The target was the AP complex subunit sigma from Triparma.

Target sequence: MIKAVLIINNHGLPRLQKYFSPLPPSHTPPTLTRHIFNSIASRPDSFCNYLNLHIEDWGDVKLIYRHYATLYFVFAVDSQESDLGILDLIQVFVESLDKCFCNVCELDLIFHSDKVHYVLDEIVSGGMVLETNISMVLESVREQGKLGKSSLRMGEGKQNDVYRR

Starting nanobody, numbered sequentially rather than by an antibody scheme: EVQLQASGGGFVQPGGSLRLSCAASGSTLSNYSVGWFRQAPGKEREFVSAISAGDPSKSYYADSVKGRFTISRDNSKNTVYLQMNSLRAEDTATYYCAPINQYYDLDGLKYWGQGTQVTVSS

Every structure and binding effect described here was computed, not measured.

The first mutant was N31T/Q102L. In CDR1, the backbone of N31 hydrogen-bonded to target H11, while Q102 in CDR3 rested against target P14. The pair was expected to hurt binding badly. No reliable binding mode emerged, so neither swap could be singled out, and the starting sequence remained the working design.

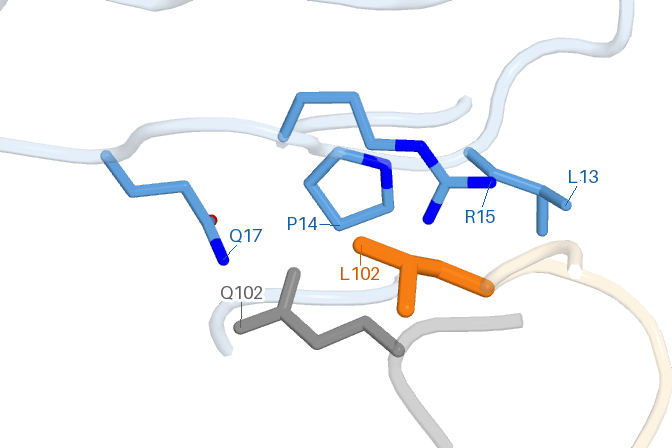
Q102L near target L13, P14, R15 and Q17, with the old side chain in gray, the new one in orange and the target's residues in blue. These views use one predicted model apiece and draw its polar contacts as dashes; a bond that most other predictions lack is treated as absent in the text.

Y104F removed the hydroxyl from a CDR3 tyrosine that only grazed target Y163 and R165. The prediction was essentially neutral, and the swap was not kept. The nanobody shifted, F104 settled against target I110, and binder D63 no longer sat near the like-charged target E156. Neither change brought a net benefit.

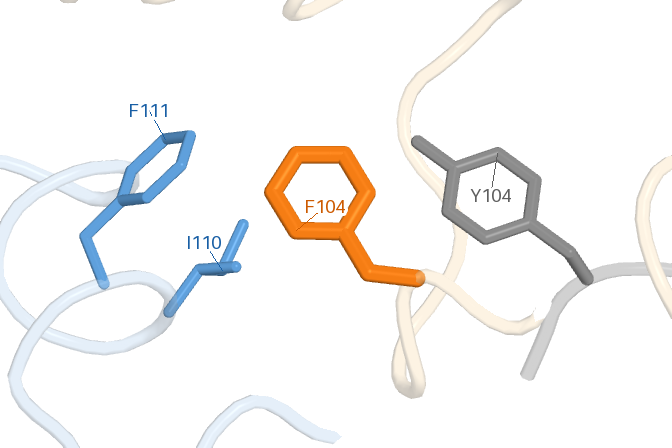
Y104F with target I110 and F111.

Next came Q102L alone, replacing the glutamine that lay on target P14. It was expected to hurt severely and was dropped. Again the complex could not be modelled with confidence. Leucine is similar in size to glutamine but lacks its polar amide, and in this sequence that difference seemed enough to unsettle the interface.

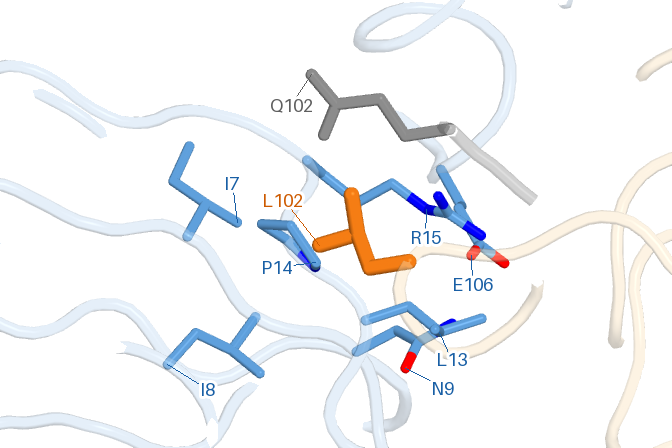
Q102L with nearby target residues, including N9, L13, P14 and R15.

N101D/Y104R put opposite charges into CDR3, where N101 leaned on target L13 and Y104 brushed Y163 and R165. This mutant was expected to help, and it became the working design. D101 stayed on L13, while R104 found no consistent partner. As the nanobody shifted, its D63 left target E156 and its K58 lost hydrogen bonds to the backbone of target C102 and N103. Relief of charge repulsion might have contributed, but Y104F had achieved that too without a gain, so the contacts left the improvement unexplained.

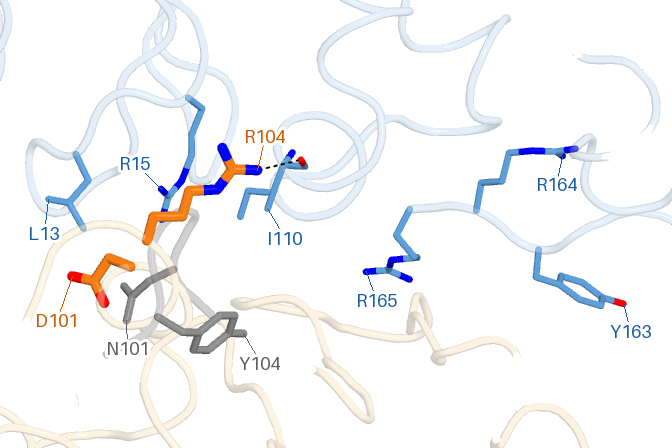
N101D/Y104R with target L13, R15, I110, Y163, R164 and R165.

L109I changed the branching of a CDR3 side chain that had no lasting contact with the target. Predictions indicated that it would help, so it was carried forward. I109 made no steady contact either. Any benefit was presumably indirect, perhaps through the way a β-branched residue shaped the loop.

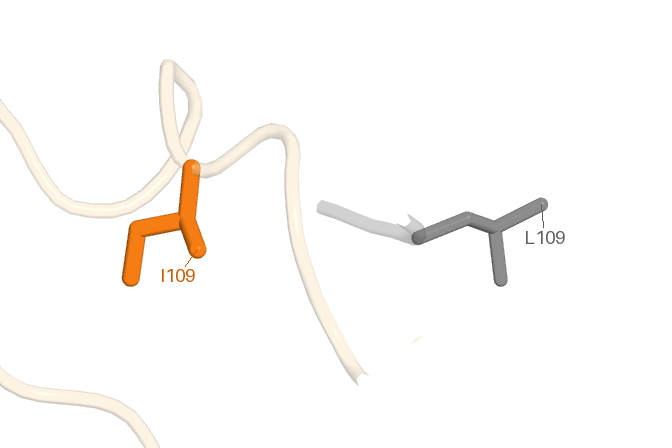
L109I, with no target residue close enough to be drawn.

In S33V/D101E, both a CDR1 and a CDR3 residue changed. S33 lay against target L107, and D101 by now made a backbone hydrogen bond to target N9 while sitting near the acidic E106. The expected effect was to hurt binding greatly, and the pair was discarded. The nanobody adopted another pose, with V33 on target C105 and E101 only skimming that residue. Losing the serine hydroxyl or lengthening an acid near E106 could each have been responsible.

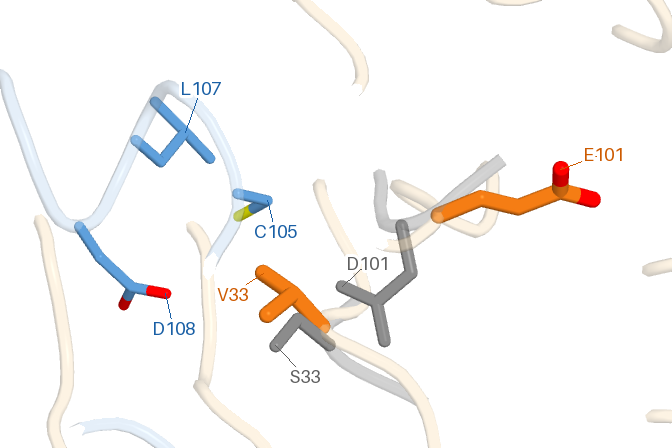
S33V/D101E with target C105, L107 and D108.

Q102L was then tried alone in the current working design, where the glutamine lightly touched target H11 and L13. The swap was predicted to hurt a great deal and was not adopted. The nanobody bound differently in the model, leaving L102 without a stable contact. The changes accumulated so far were evidently not enough to accommodate leucine.

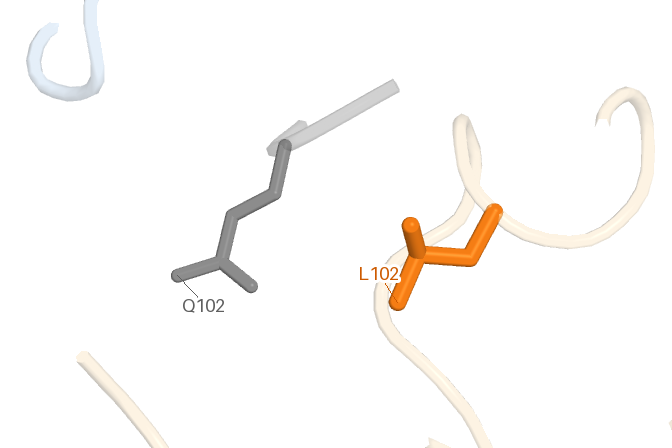
Q102L, shown without any target residue in range.

S33R/I100V enlarged the serine on target L107 and trimmed a CDR3 isoleucine that made glancing contact with target R15, L107 and I110. Together, the swaps were expected to hurt heavily, and the working design stood. No trustworthy pose was found. A long, charged arginine may have fitted poorly beside L107, though the effect of V100 could not be separated out.

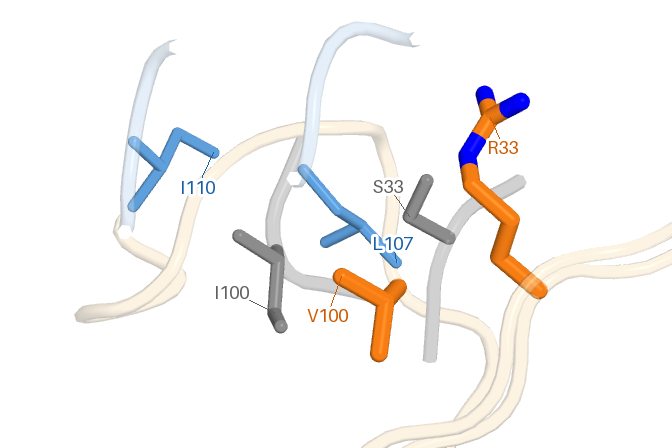
S33R/I100V with target L107 and I110.

S33R/K58M paired the same replacement of the serine on L107 with a swap in CDR2. There, K58 formed a salt bridge with target D108, hydrogen-bonded to the backbone of F101 and N103, and lay along C105. This mutant was expected to hurt by a wide margin and was set aside. In a different pose, R33 took over those very contacts, while M58 moved against target F101 and H112. That patch seemed to attract a positive charge, but supplying it from position 33 apparently displaced the nanobody.

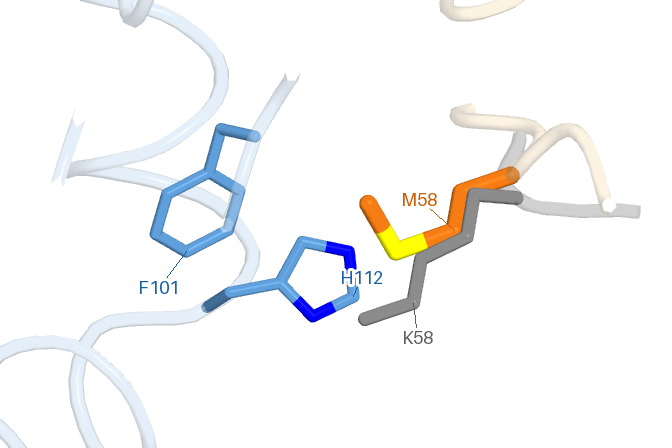
K58M with target F101 and H112.

K110D reversed the charge of a CDR3 residue with no persistent target contact. It was expected to make little difference and was left out. D110 also stayed clear of the target, which probably explained the tolerance. Elsewhere, binder Y32 gained contact with target H11, and binder S52 with C105, to no clear advantage.

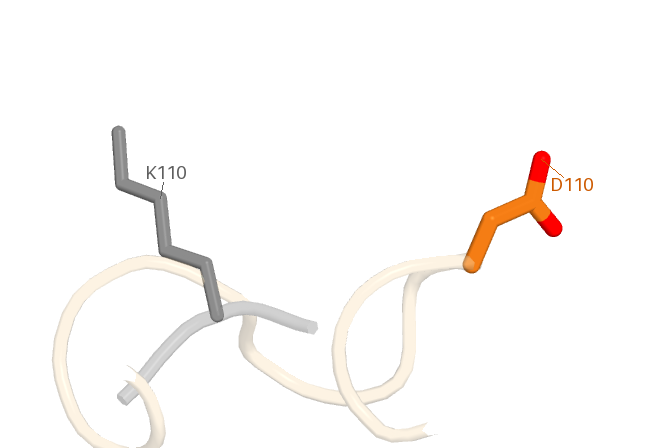
K110D, with no target residue near enough to appear.

S33N/Q102L/D107G combined swaps at the serine on target L107, the glutamine grazing H11 and L13, and a CDR3 aspartate with no regular partner. The combination was expected to help, and all three swaps entered the working design. N33 kept the L107 contact, L102 packed against H11, and G107 made no steady contact. Since Q102L alone had been strongly unfavorable, its effect depended on its companions. Glycine may have freed the loop to seat the leucine, or asparagine may have steadied CDR1, but no mutant separated these possibilities.

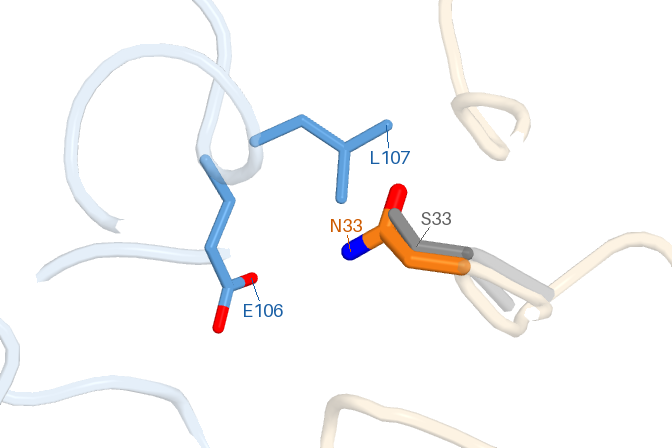
S33N with target E106 and L107.

Y32D/K58E/L102F altered all three CDRs. Y32 had only slight contact with target H11, L102 rested on that histidine, and K58 held target D108, C105 and the backbone of F101 and N103. A large loss was predicted, and the mutant was rejected. It yielded no dependable pose. Glutamate at 58 would face an aspartate and backbone carbonyls that suited lysine, making it a plausible cause, although the other swaps could also have hurt.

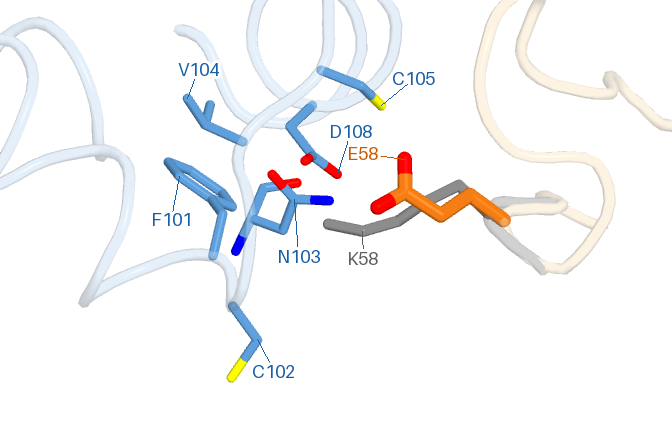
K58E with target F101, C102, N103, V104, C105 and D108.

In S52E/D55T/L106E, the CDR2 residues being replaced were S52, against target L107, and D55, faintly touching target N103. L106 in CDR3 lay on target F111. These swaps were expected to hurt substantially, and none was retained. The model could not place the nanobody confidently. Setting glutamates against the hydrophobic L107 and F111 was probably costly, though no swap was tested alone.

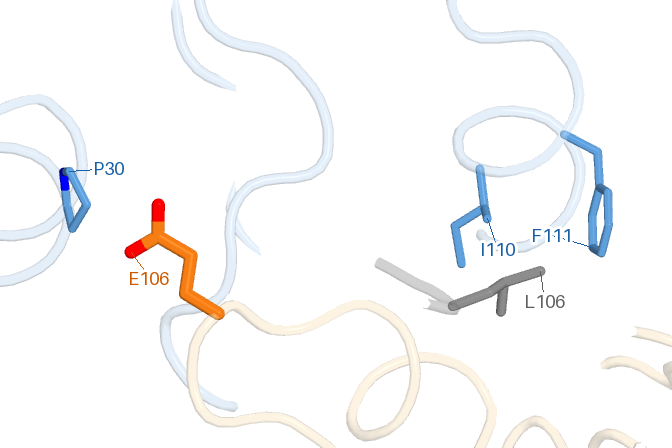
L106E with target P30, I110 and F111.

L106I exchanged the leucine on target F111 for its isomer. Predicted binding hardly moved, so leucine stayed. I106 preserved the F111 contact, and binder Y60 gained packing against target D108. The position seemed to need hydrophobic character more than one exact shape.

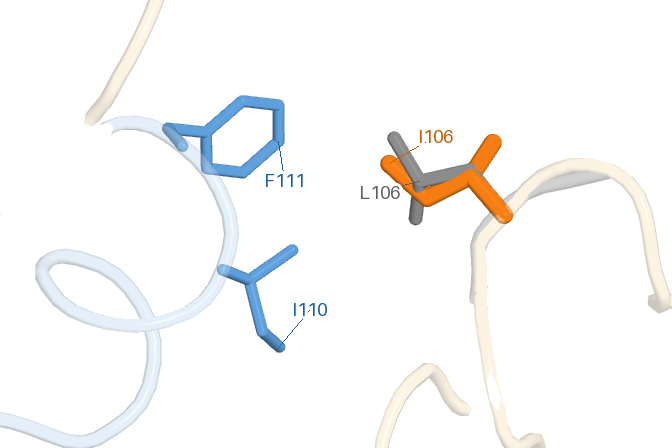
L106I with target I110 and F111.

A53R/D105N changed a CDR2 alanine and a CDR3 aspartate, neither of which had a steady hold on the target. The pair was expected to help and was kept. R53 reached target T70, while N105 packed against target R165 and hydrogen-bonded to its backbone. Binder Y60 again packed on D108. Arginine offers reach, and asparagine can donate a hydrogen bond where aspartate cannot, so either swap might have usefully extended the interface.

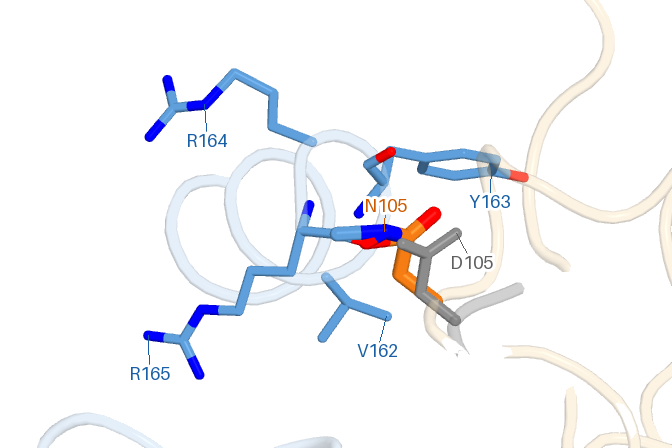
D105N with target V162, Y163, R164 and R165.

That mutant was the best overall, carrying S33N/A53R/N101D/Q102L/Y104R/D105N/D107G/L109I. Its interface was modelled with confidence, and it was predicted to bind far better than the starting nanobody.

Final sequence: EVQLQASGGGFVQPGGSLRLSCAASGSTLSNYNVGWFRQAPGKEREFVSAISRGDPSKSYYADSVKGRFTISRDNSKNTVYLQMNSLRAEDTATYYCAPIDLYRNLGGIKYWGQGTQVTVSS

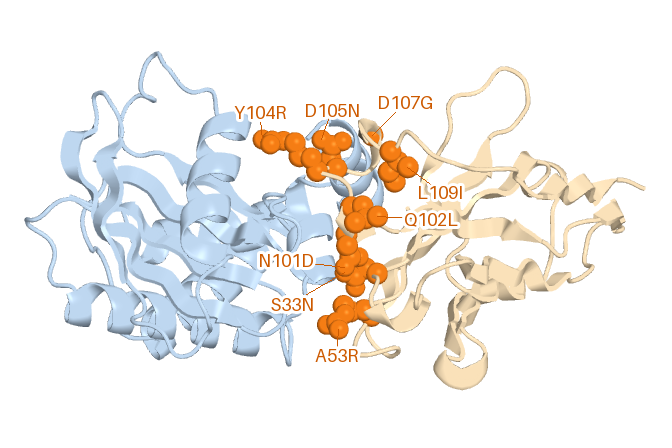
The final complex, with the target in pale blue, the nanobody in pale orange and the side chains that differ from the start as orange spheres.

The predictions favored a binder that covered the target's hydrophobic L107, F111, V162 and Y163. Framework residues F37, F47 and Y60 did much of this, along with A50, S52 and an aliphatic side chain at 106, where leucine and isoleucine served about equally. Beside that surface, the models favored lysine at binder position 58 to meet target D108 and the F101 backbone, with binder Y60 also hydrogen-bonding to D108. Position 33 suited a small polar residue, and the final N33 hydrogen-bonded to target E106.

In the best model, the backbone of CDR3 bonded to target N9 through D101 and to target R15 through Y103 and R104. Binder L102 lay on H11, R104 on P14, N105 on R165 and R53 on T70. Residues without direct contacts mattered too, as L109I showed.

The predictions argued against Q102L without its accompanying swaps. They also disfavored mutants that replaced K58, put valine or arginine at 33, lengthened D101 to glutamate, or placed acids at 52 and 106, although each of those changes was seen only in combination with others.